Substitutions in a nanobody modelled against hemerythrin

The target was a hemerythrin from Burkholderiales, possibly a single domain of the protein, and the binder was a 119-residue nanobody.

Target sequence: MPNRAAWEPDHQVGHTTIDTQHQGLLDQCNVLADLCAADDGAHWHPSFDAAFERLKALAREHFETEATLLAGDAQRLEDHRSECEEFDYLVGEIVTADNFSRLELQRFLTLWCVGHVAGSAPGWRAWLASGNAPA

Starting nanobody: QVQLQESGGGLVQAGGSLRLSCAASGIIFRKATVAWYRQTPGKQRERIAIIMRRGPASYVDSVKGRFTISRDDAKNTMYLQMNSLIPEDTAVYYCNLQPHRDGRRVEFWGRGTQVTVSS

Structure prediction before any mutation:
């Protein structure tokens, strides 16, 4: 069974770009989930792979946005870069495994993305409360 | 110098339980991705459980519901609780640590611990 992501109220941080990008990541995880649930062997290669490339592009854009916002805080920027490297590493390990499964990739992507959205939200809310970001 | 040391392996009867530990030294454990792999003779290592930096854990289907990965960052130790063991779980179990630092793709492996499940 694929993993699905639900947007929860405490995922929202109150920054328009971050909230939009976080919602877009979770929505794209659910696109991949739909493609796994409809997997009849005929459509999973082209549609899934294109949707996966879109997820990677959304993640890259989002990571760049977060890095830009963190540019003045070297420690937080280093932690952020390490988290992004985890994403790239784990995706690479899954897609090159001898027993590669698009379902396992989809499950990982959803877990990682929900973990990122939910786990980063308190820090972003605190950052906004300190007056560091435009609304 | 990074060192990983597994412990807790051994012989156990089918249906039994074991808890594996992996102690890390020489590295900041709390910012790493940690995983358990296993390998039977003649096959490639299989990642069976992973715990991500932010805490989510993922499992391959063959162990899901029976195995639990966890970590204690204060002690630089990760664990694999293995319940309802079956003979097919017999393997050498390895801990793996990925620090994800400085743009380098470096990983560290333990020496492995044998788990043998008898019927």
């Amino acid at each position: 069974m694929p993993n699905r992501a639900a947007w929860e109220p405490d995922h929202q941080v109150g920054h328009t770009t971050i909230d939009t990008q976080h919602q877009g990541l979770l929505d794209q995880c659910n696109v991949l989930a739909d493609l796994c649930a409809a997997d009849d062997g005929a459509h999973w290669h082209p549609s899934f792979d294109a949707a996966f490339e879109r997820l990677k592009a959304l993640a890259r854009e989002h990571f760049e946005t977060e890095a830009t916002l963190l540019a003045g805080d070297a420690q937080r920027l280093e932690d952020h870069r390490s988290e992004c490297e985890e994403f790239d590493y784990l995706v690479g390990e899954i897609v090159t495994a001898d027993n590669f499964s698009r379902l396992e990739l989809q499950r990982f992507l959803t877990l990682w993305c929900v973990g990122h959205v939910a786990g980063s939200a308190p820090g972003w809310r605190a950052w906004l409360a300190s007056g560091n970001a435009p609304a | 110098q990074v060192q990983l040391q597994e412990s807790g392996g051994g012989l156990v009867q089918a249906g039994g339980s074991l808890r594996l530990s992996c102690a890390a030294s020489g590295i900041i454990f709390r910012k790493a991705t940690v995983a358990w792999y296993r390998q039977t003779p003649g096959k490639q290592r299989e990642r069976i459980a992973i715990i991500m930096r932010r805490g989510p854990a993922s499992y391959v289907d063959s162990v899901k519901g029976r195995f639990t990965i966890s970590r204690d960052d204060a002690k630089n130790t990760m664990y694999l609780q293995m319940n309802s063991l079956i003979p097919e779980d017999t393997a050498v179990y390895y801990c793996n640590l990925q620090p994800h630092r400085d743009g380098r793709r470096v990983e560290f492996w333990g020496r492995g611990t044998q788990v043998t499940v008898s019927s």

Numbering runs sequentially along each chain, without an antibody scheme. All structures and outcomes here are computed predictions, and none was checked at the bench.

The starting design sat against a mostly helical, acid-rich surface. Its CDR1 reached target Asp79, Glu86 and Leu90. CDR2 spanned target Glu83 and Glu86 and the hydrophobic group of Phe108, Leu111 and Trp112, while CDR3 lay along target Glu78, Ser82, Glu85 and Tyr89. Each variant was built on, and compared with, the best design so far, called the reference.

1. For the T33V variant, we'd expect much weaker binding than for the starting design. In CDR1, Thr33 had hydrogen-bonded to target Glu86 and packed against target Leu90. With valine, no reliable binding pose emerged. The two side chains are similar in shape, so the missing hydroxyl was the likely cause. Thr33 stayed.

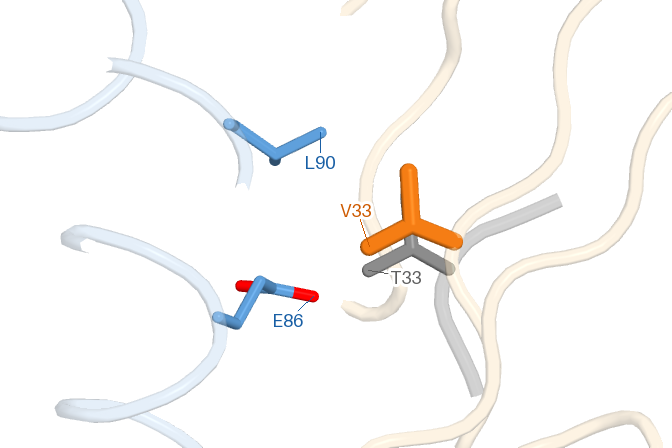
T33V beside target Glu86 and Leu90, with the old side chain gray, the new one orange and target residues blue. Here and below, any dashes link polar atoms that lie close in one sampled model; the description keeps to bonds found in a majority of the models.

2. What R101K did to predicted binding was strengthen it. Both side chains at this CDR3 position formed a salt bridge with target Glu78. Elsewhere, binder Arg54 and Pro56 gained packing against target Gly115, and Pro56 against target Leu111 too. The unchanged local contact didn't explain the gain, though CDR2 may have seated better. This became the reference.

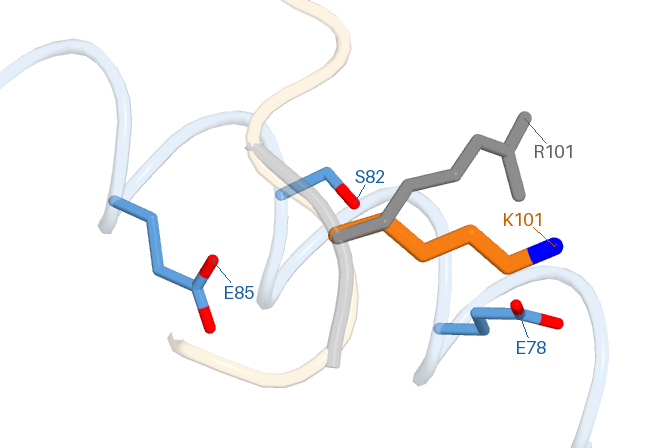
R101K with target Glu78, Ser82 and Glu85.

3. As far as predicted binding went, R53G together with R105I was highly detrimental. In CDR2, Arg53 had rested on target Ser82 and Glu86, with a backbone hydrogen bond to the latter. In CDR3, Arg105 had rested on target Tyr89. The variant had no dependable pose. Glycine may have loosened its loop, and two positive charges facing an acidic surface were gone, but neither substitution could be blamed individually. Both were dropped.

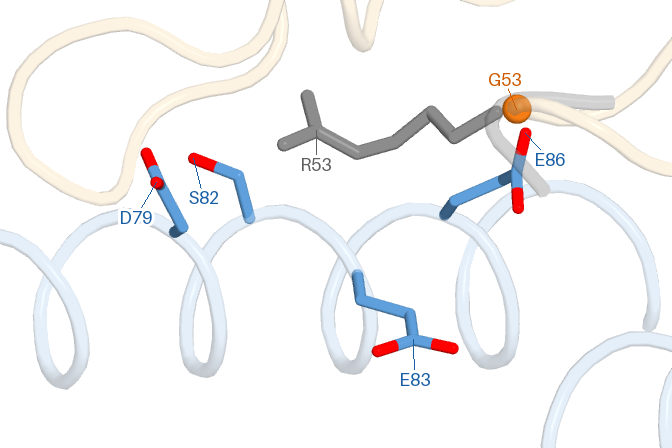
R53G laid onto the earlier design's pose, with target Asp79, Ser82, Glu83 and Glu86.

4. With M52D, we'd expect far weaker binding than the reference's. Met52 in CDR2 had packed against target Glu86, Phe108, Leu111 and Trp112, and the aspartate variant could not be placed with confidence. A carboxylate was probably costly to bury among hydrophobic side chains and next to another acid. Met52 stayed.

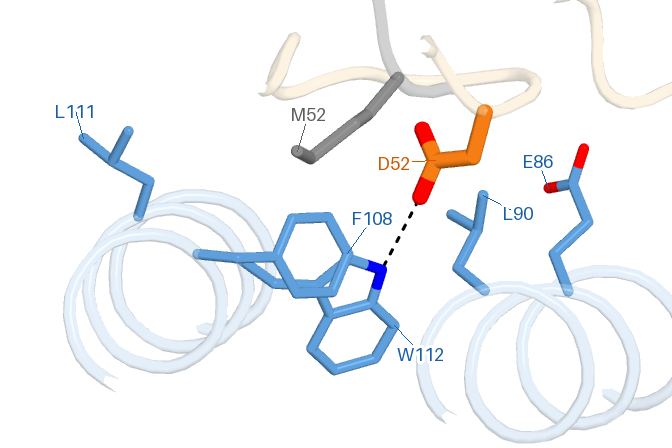
M52D among target Glu86, Leu90, Phe108, Leu111 and Trp112.

5. The modelled effect of Q98V was to strengthen binding. Gln98 in CDR3 had both hydrogen-bonded to and packed against target Tyr89. Valine kept the packing, and binder Glu107 took up a hydrogen bond to that tyrosine. Binder Thr33 gained contact with target Leu90, although binder Arg47 lost a salt bridge to target Glu93 and binder Lys64 approached the like-charged target Arg107. A compact nonpolar neighbour may have suited the ring, with its hydroxyl satisfied elsewhere. Val98 was carried forward.

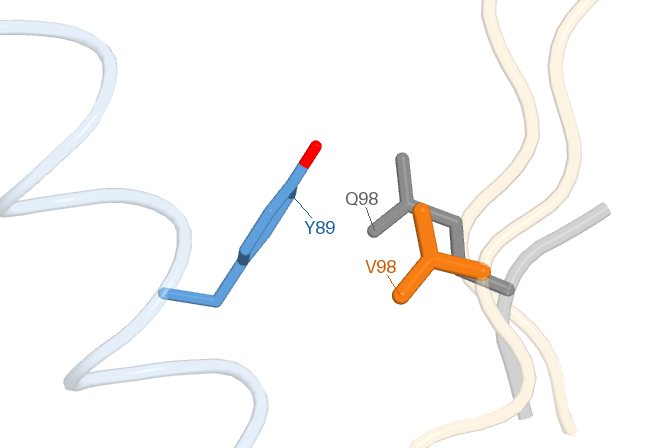
Q98V next to target Tyr89.

6. For binding the target, R53Y was predicted to be very detrimental. Arg53 had lain across target Ser82, Glu83 and Glu86, its backbone bonded to Glu86. With tyrosine, no convincing pose was found. A rigid, bulky ring may have fitted poorly where a flexible chain had been accommodated. The reference was unchanged.

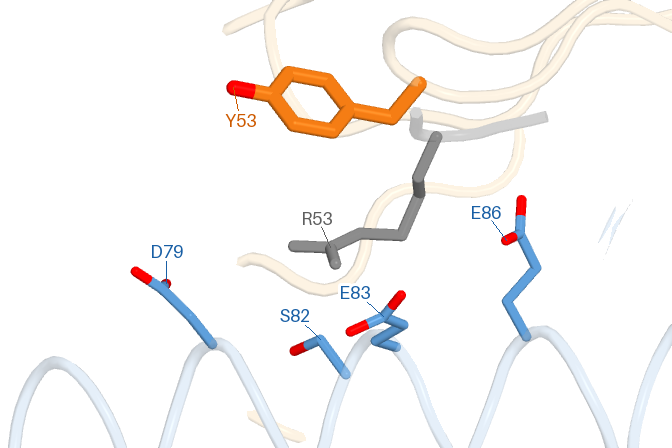
R53Y laid onto the earlier design's pose, near target Asp79, Ser82, Glu83 and Glu86.

7. For the P56L variant, we'd expect binding on par with the reference's. Pro56 in CDR2 had only grazed target Leu111 and Gly115, whereas leucine packed against Leu111. The added hydrophobic contact brought no evident benefit, and proline was retained.

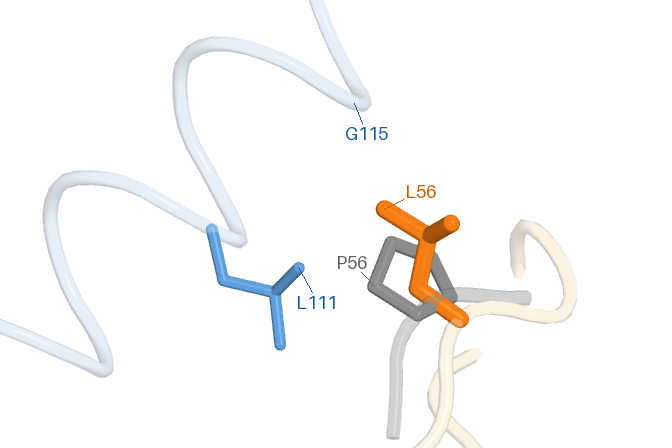
P56L with target Leu111 and Gly115.

8. What M52A did to predicted binding was leave it about as it was. Methionine's packing on target Phe108, Leu111 and Trp112 gave way to light contact with target Glu86, Leu90, Phe108 and Trp112. Binder Arg47 regained its salt bridge to target Glu93 and binder Thr33 met target Tyr89, while binder Asp61 lost its salt bridge to target Arg107. These changes may have balanced out, but a large side chain was apparently unnecessary here. The reference kept Met52.

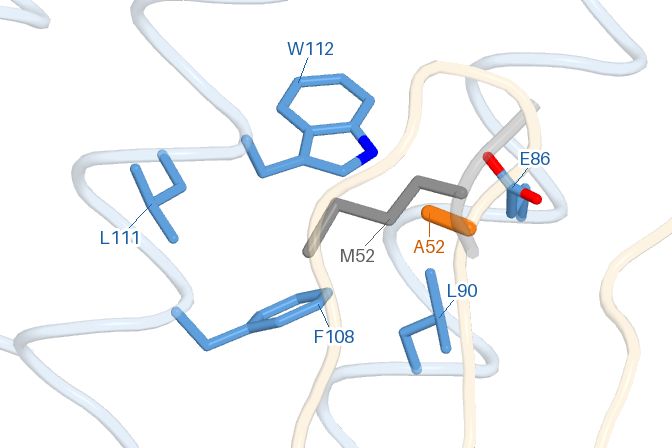
M52A facing target Glu86, Leu90, Phe108, Leu111 and Trp112.

9. In terms of predicted binding, R54N was detrimental. Arg54 in CDR2 had formed a salt bridge with target Glu83, hydrogen-bonded to the backbone of target Gly119, and packed there and on target Ser120. Asparagine merely brushed Glu83, presumably lacking both the reach and the charge for this job. Arg54 stayed.

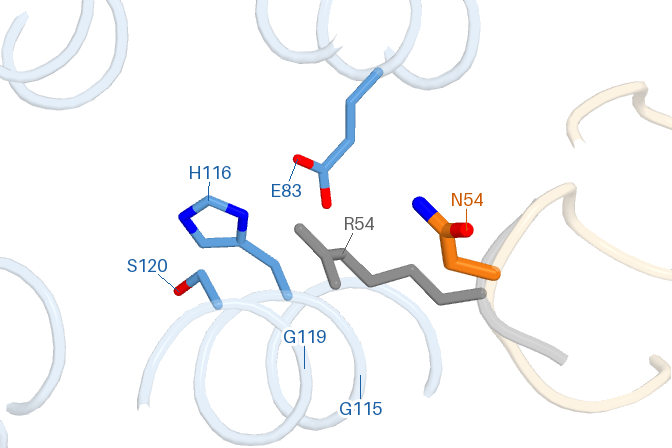
R54N with target Glu83, Gly115, His116, Gly119 and Ser120.

10. With S58A and H100F combined, we'd expect weaker binding than the reference's. In CDR2, Ser58 had scarcely reached target Leu111, while alanine packed on target Phe100 and Phe108. In CDR3, the new phenylalanine kept histidine's packing on target Ser82, Glu85, Glu86 and Tyr89, but the backbone hydrogen bond to Ser82 disappeared. Binder Ile50 and Met52 also traded some packing partners. The lost bond might have mattered, though the pairing left the cause open. This variant was set aside.

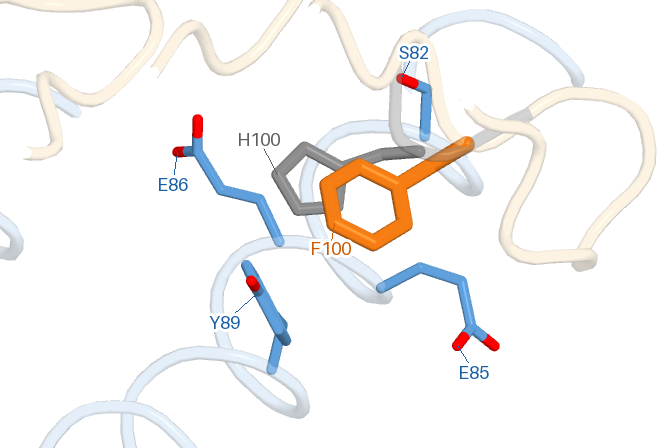
H100F against target Ser82, Glu85, Glu86 and Tyr89.

11. What M52N did to modelled binding was weaken it greatly. Asparagine packed on target Glu86 and Leu90, abandoning methionine's contacts with target Phe108, Leu111 and Trp112. Binder Arg53 gained a salt bridge to Glu86, but binder Arg54 lost its hydrogen bond to target Gly119 and some packing. Given the aspartate and alanine results, polarity seemed a bigger problem here than small size. Met52 again stayed.

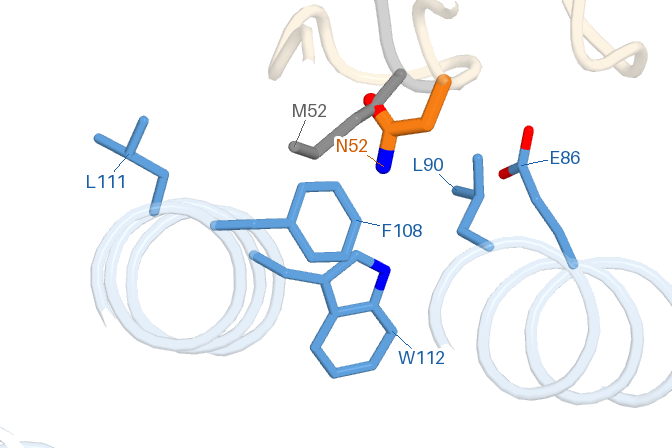
M52N with target Glu86, Leu90, Phe108, Leu111 and Trp112.

12. As far as predicted binding went, R53T together with S58A was beneficial. Thr53 gave up arginine's packing on target Ser82 and Glu83, but kept the backbone hydrogen bond to target Glu86 and added a side-chain one. Ala58 packed on target Phe100, Glu104 and Phe108, where serine had only skimmed target Leu111. The pose shifted: framework Arg47 now hydrogen-bonded to target Asn99, and binder Thr33 moved its packing from target Leu90 to Tyr89. A small hydroxyl by the acid and a methyl by the aromatics both made chemical sense, but neither was tested alone. Both entered the reference.

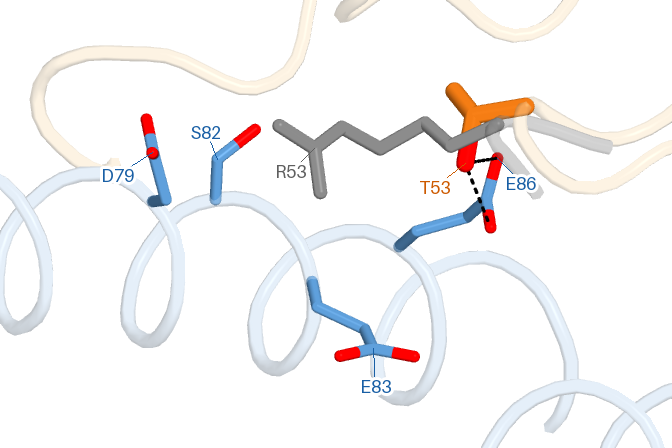
R53T beside target Asp79, Ser82, Glu83 and Glu86.

13. For the R105W variant, we'd expect binding far below the reference's. Arg105 had packed on target Tyr89 and formed a salt bridge with target Glu93. Tryptophan left no trustworthy pose. It could not replace the charge pairing and may have been too bulky. Arg105 stayed.

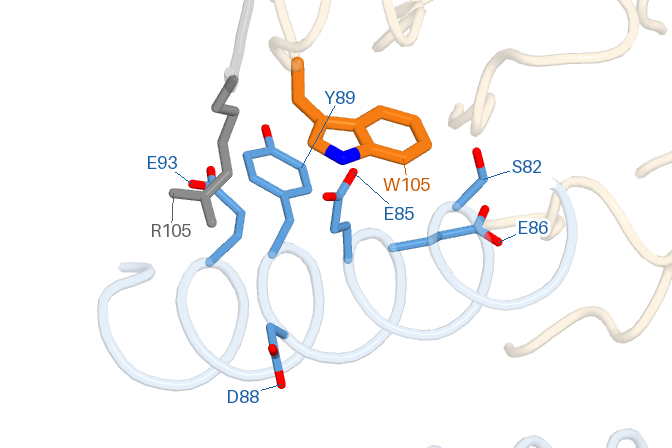
R105W near target Glu85, Asp88, Tyr89 and Glu93.

14. The predicted effect of Y59L was to weaken binding. Tyr59 in CDR2 had made a backbone hydrogen bond to target Glu104, while leucine held no consistent target contact. Since leucine has the same backbone groups, the tyrosine ring may have helped position this stretch of chain. Tyr59 was kept.

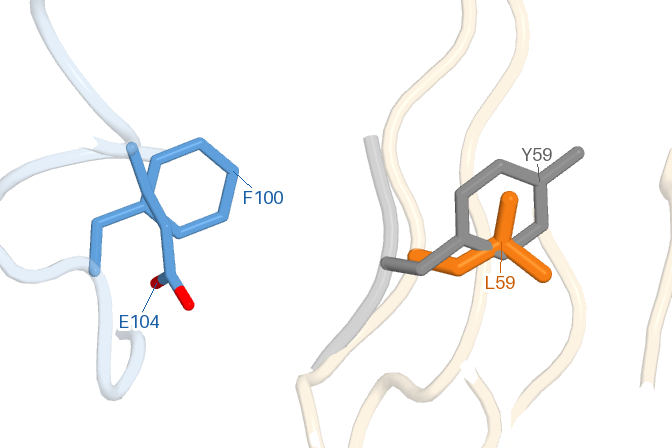
Y59L with target Phe100 and Glu104.

15. For binding the target, R54S with D102F was computed to be strongly detrimental. Ser54 only grazed target Glu86 and Trp112, losing arginine's salt bridge to target Glu83 and its hold on target Gly115 and Gly119. In CDR3, Asp102 had hardly touched target Glu85, and phenylalanine packed on target Arg81 instead. Binder Arg105 gained a salt bridge to Glu85, but binder His100 and Lys101 lost backbone hydrogen bonds to target Ser82 and Glu85, respectively. Losing Arg54 plausibly hurt, as with R54N, though D102F may have contributed. Neither was kept.

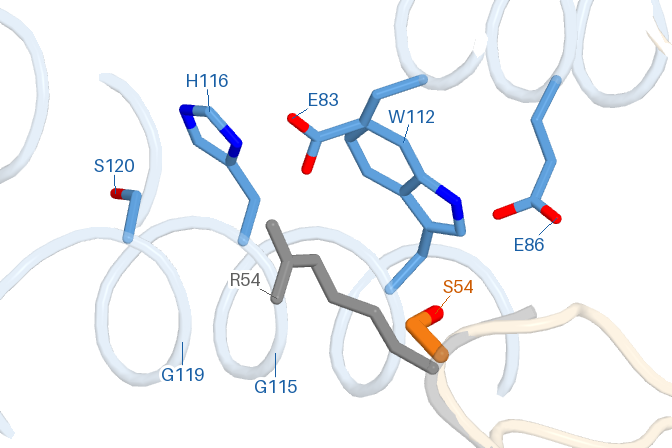
R54S with target Glu83, Glu86, Trp112, Gly115 and Gly119.

The best design overall was variant 12, carrying R53T, S58A, Q98V and R101K. It was predicted to bind far better than the starting design, with a confidently modelled interface.

Final nanobody: QVQLQESGGGLVQAGGSLRLSCAASGIIFRKATVAWYRQTPGKQRERIAIIMTRGPAAYVDSVKGRFTISRDDAKNTMYLQMNSLIPEDTAVYYCNLVPHKDGRRVEFWGRGTQVTVSS

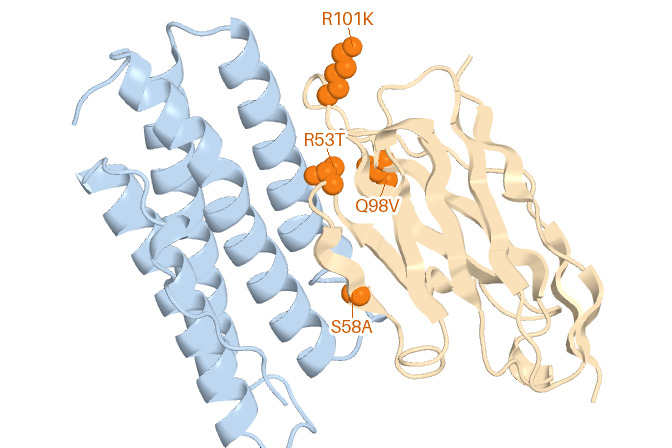
The final complex, with the target pale blue, the binder pale orange and side chains that differ from the start as orange spheres.

Against this target, the predictions favored well-placed partners for its acids: a hydroxyl at binder position 33 for target Glu86, and arginines at binder 54 and 105 for target Glu83 and Glu93. Lysine was preferred to arginine at binder 101, although in the final model it bonded to target Glu85 through its backbone. Binder Thr53, also facing Glu86, and Ala58 were favored as a pair.

The models also favored nonpolar side chains at binder 52, where methionine or alanine served near target Phe108 and Trp112, and valine at binder 98 against target Tyr89. Binder Tyr59 and His100 looked worth keeping for their backbone bonds to target Glu104 and Ser82, though histidine was only replaced as part of a pair. Leucine at binder 56 offered no advantage. The predictions argued against valine at binder 33, aspartate or asparagine at 52, a short neutral side chain at 54, tyrosine at 53 and tryptophan at 105.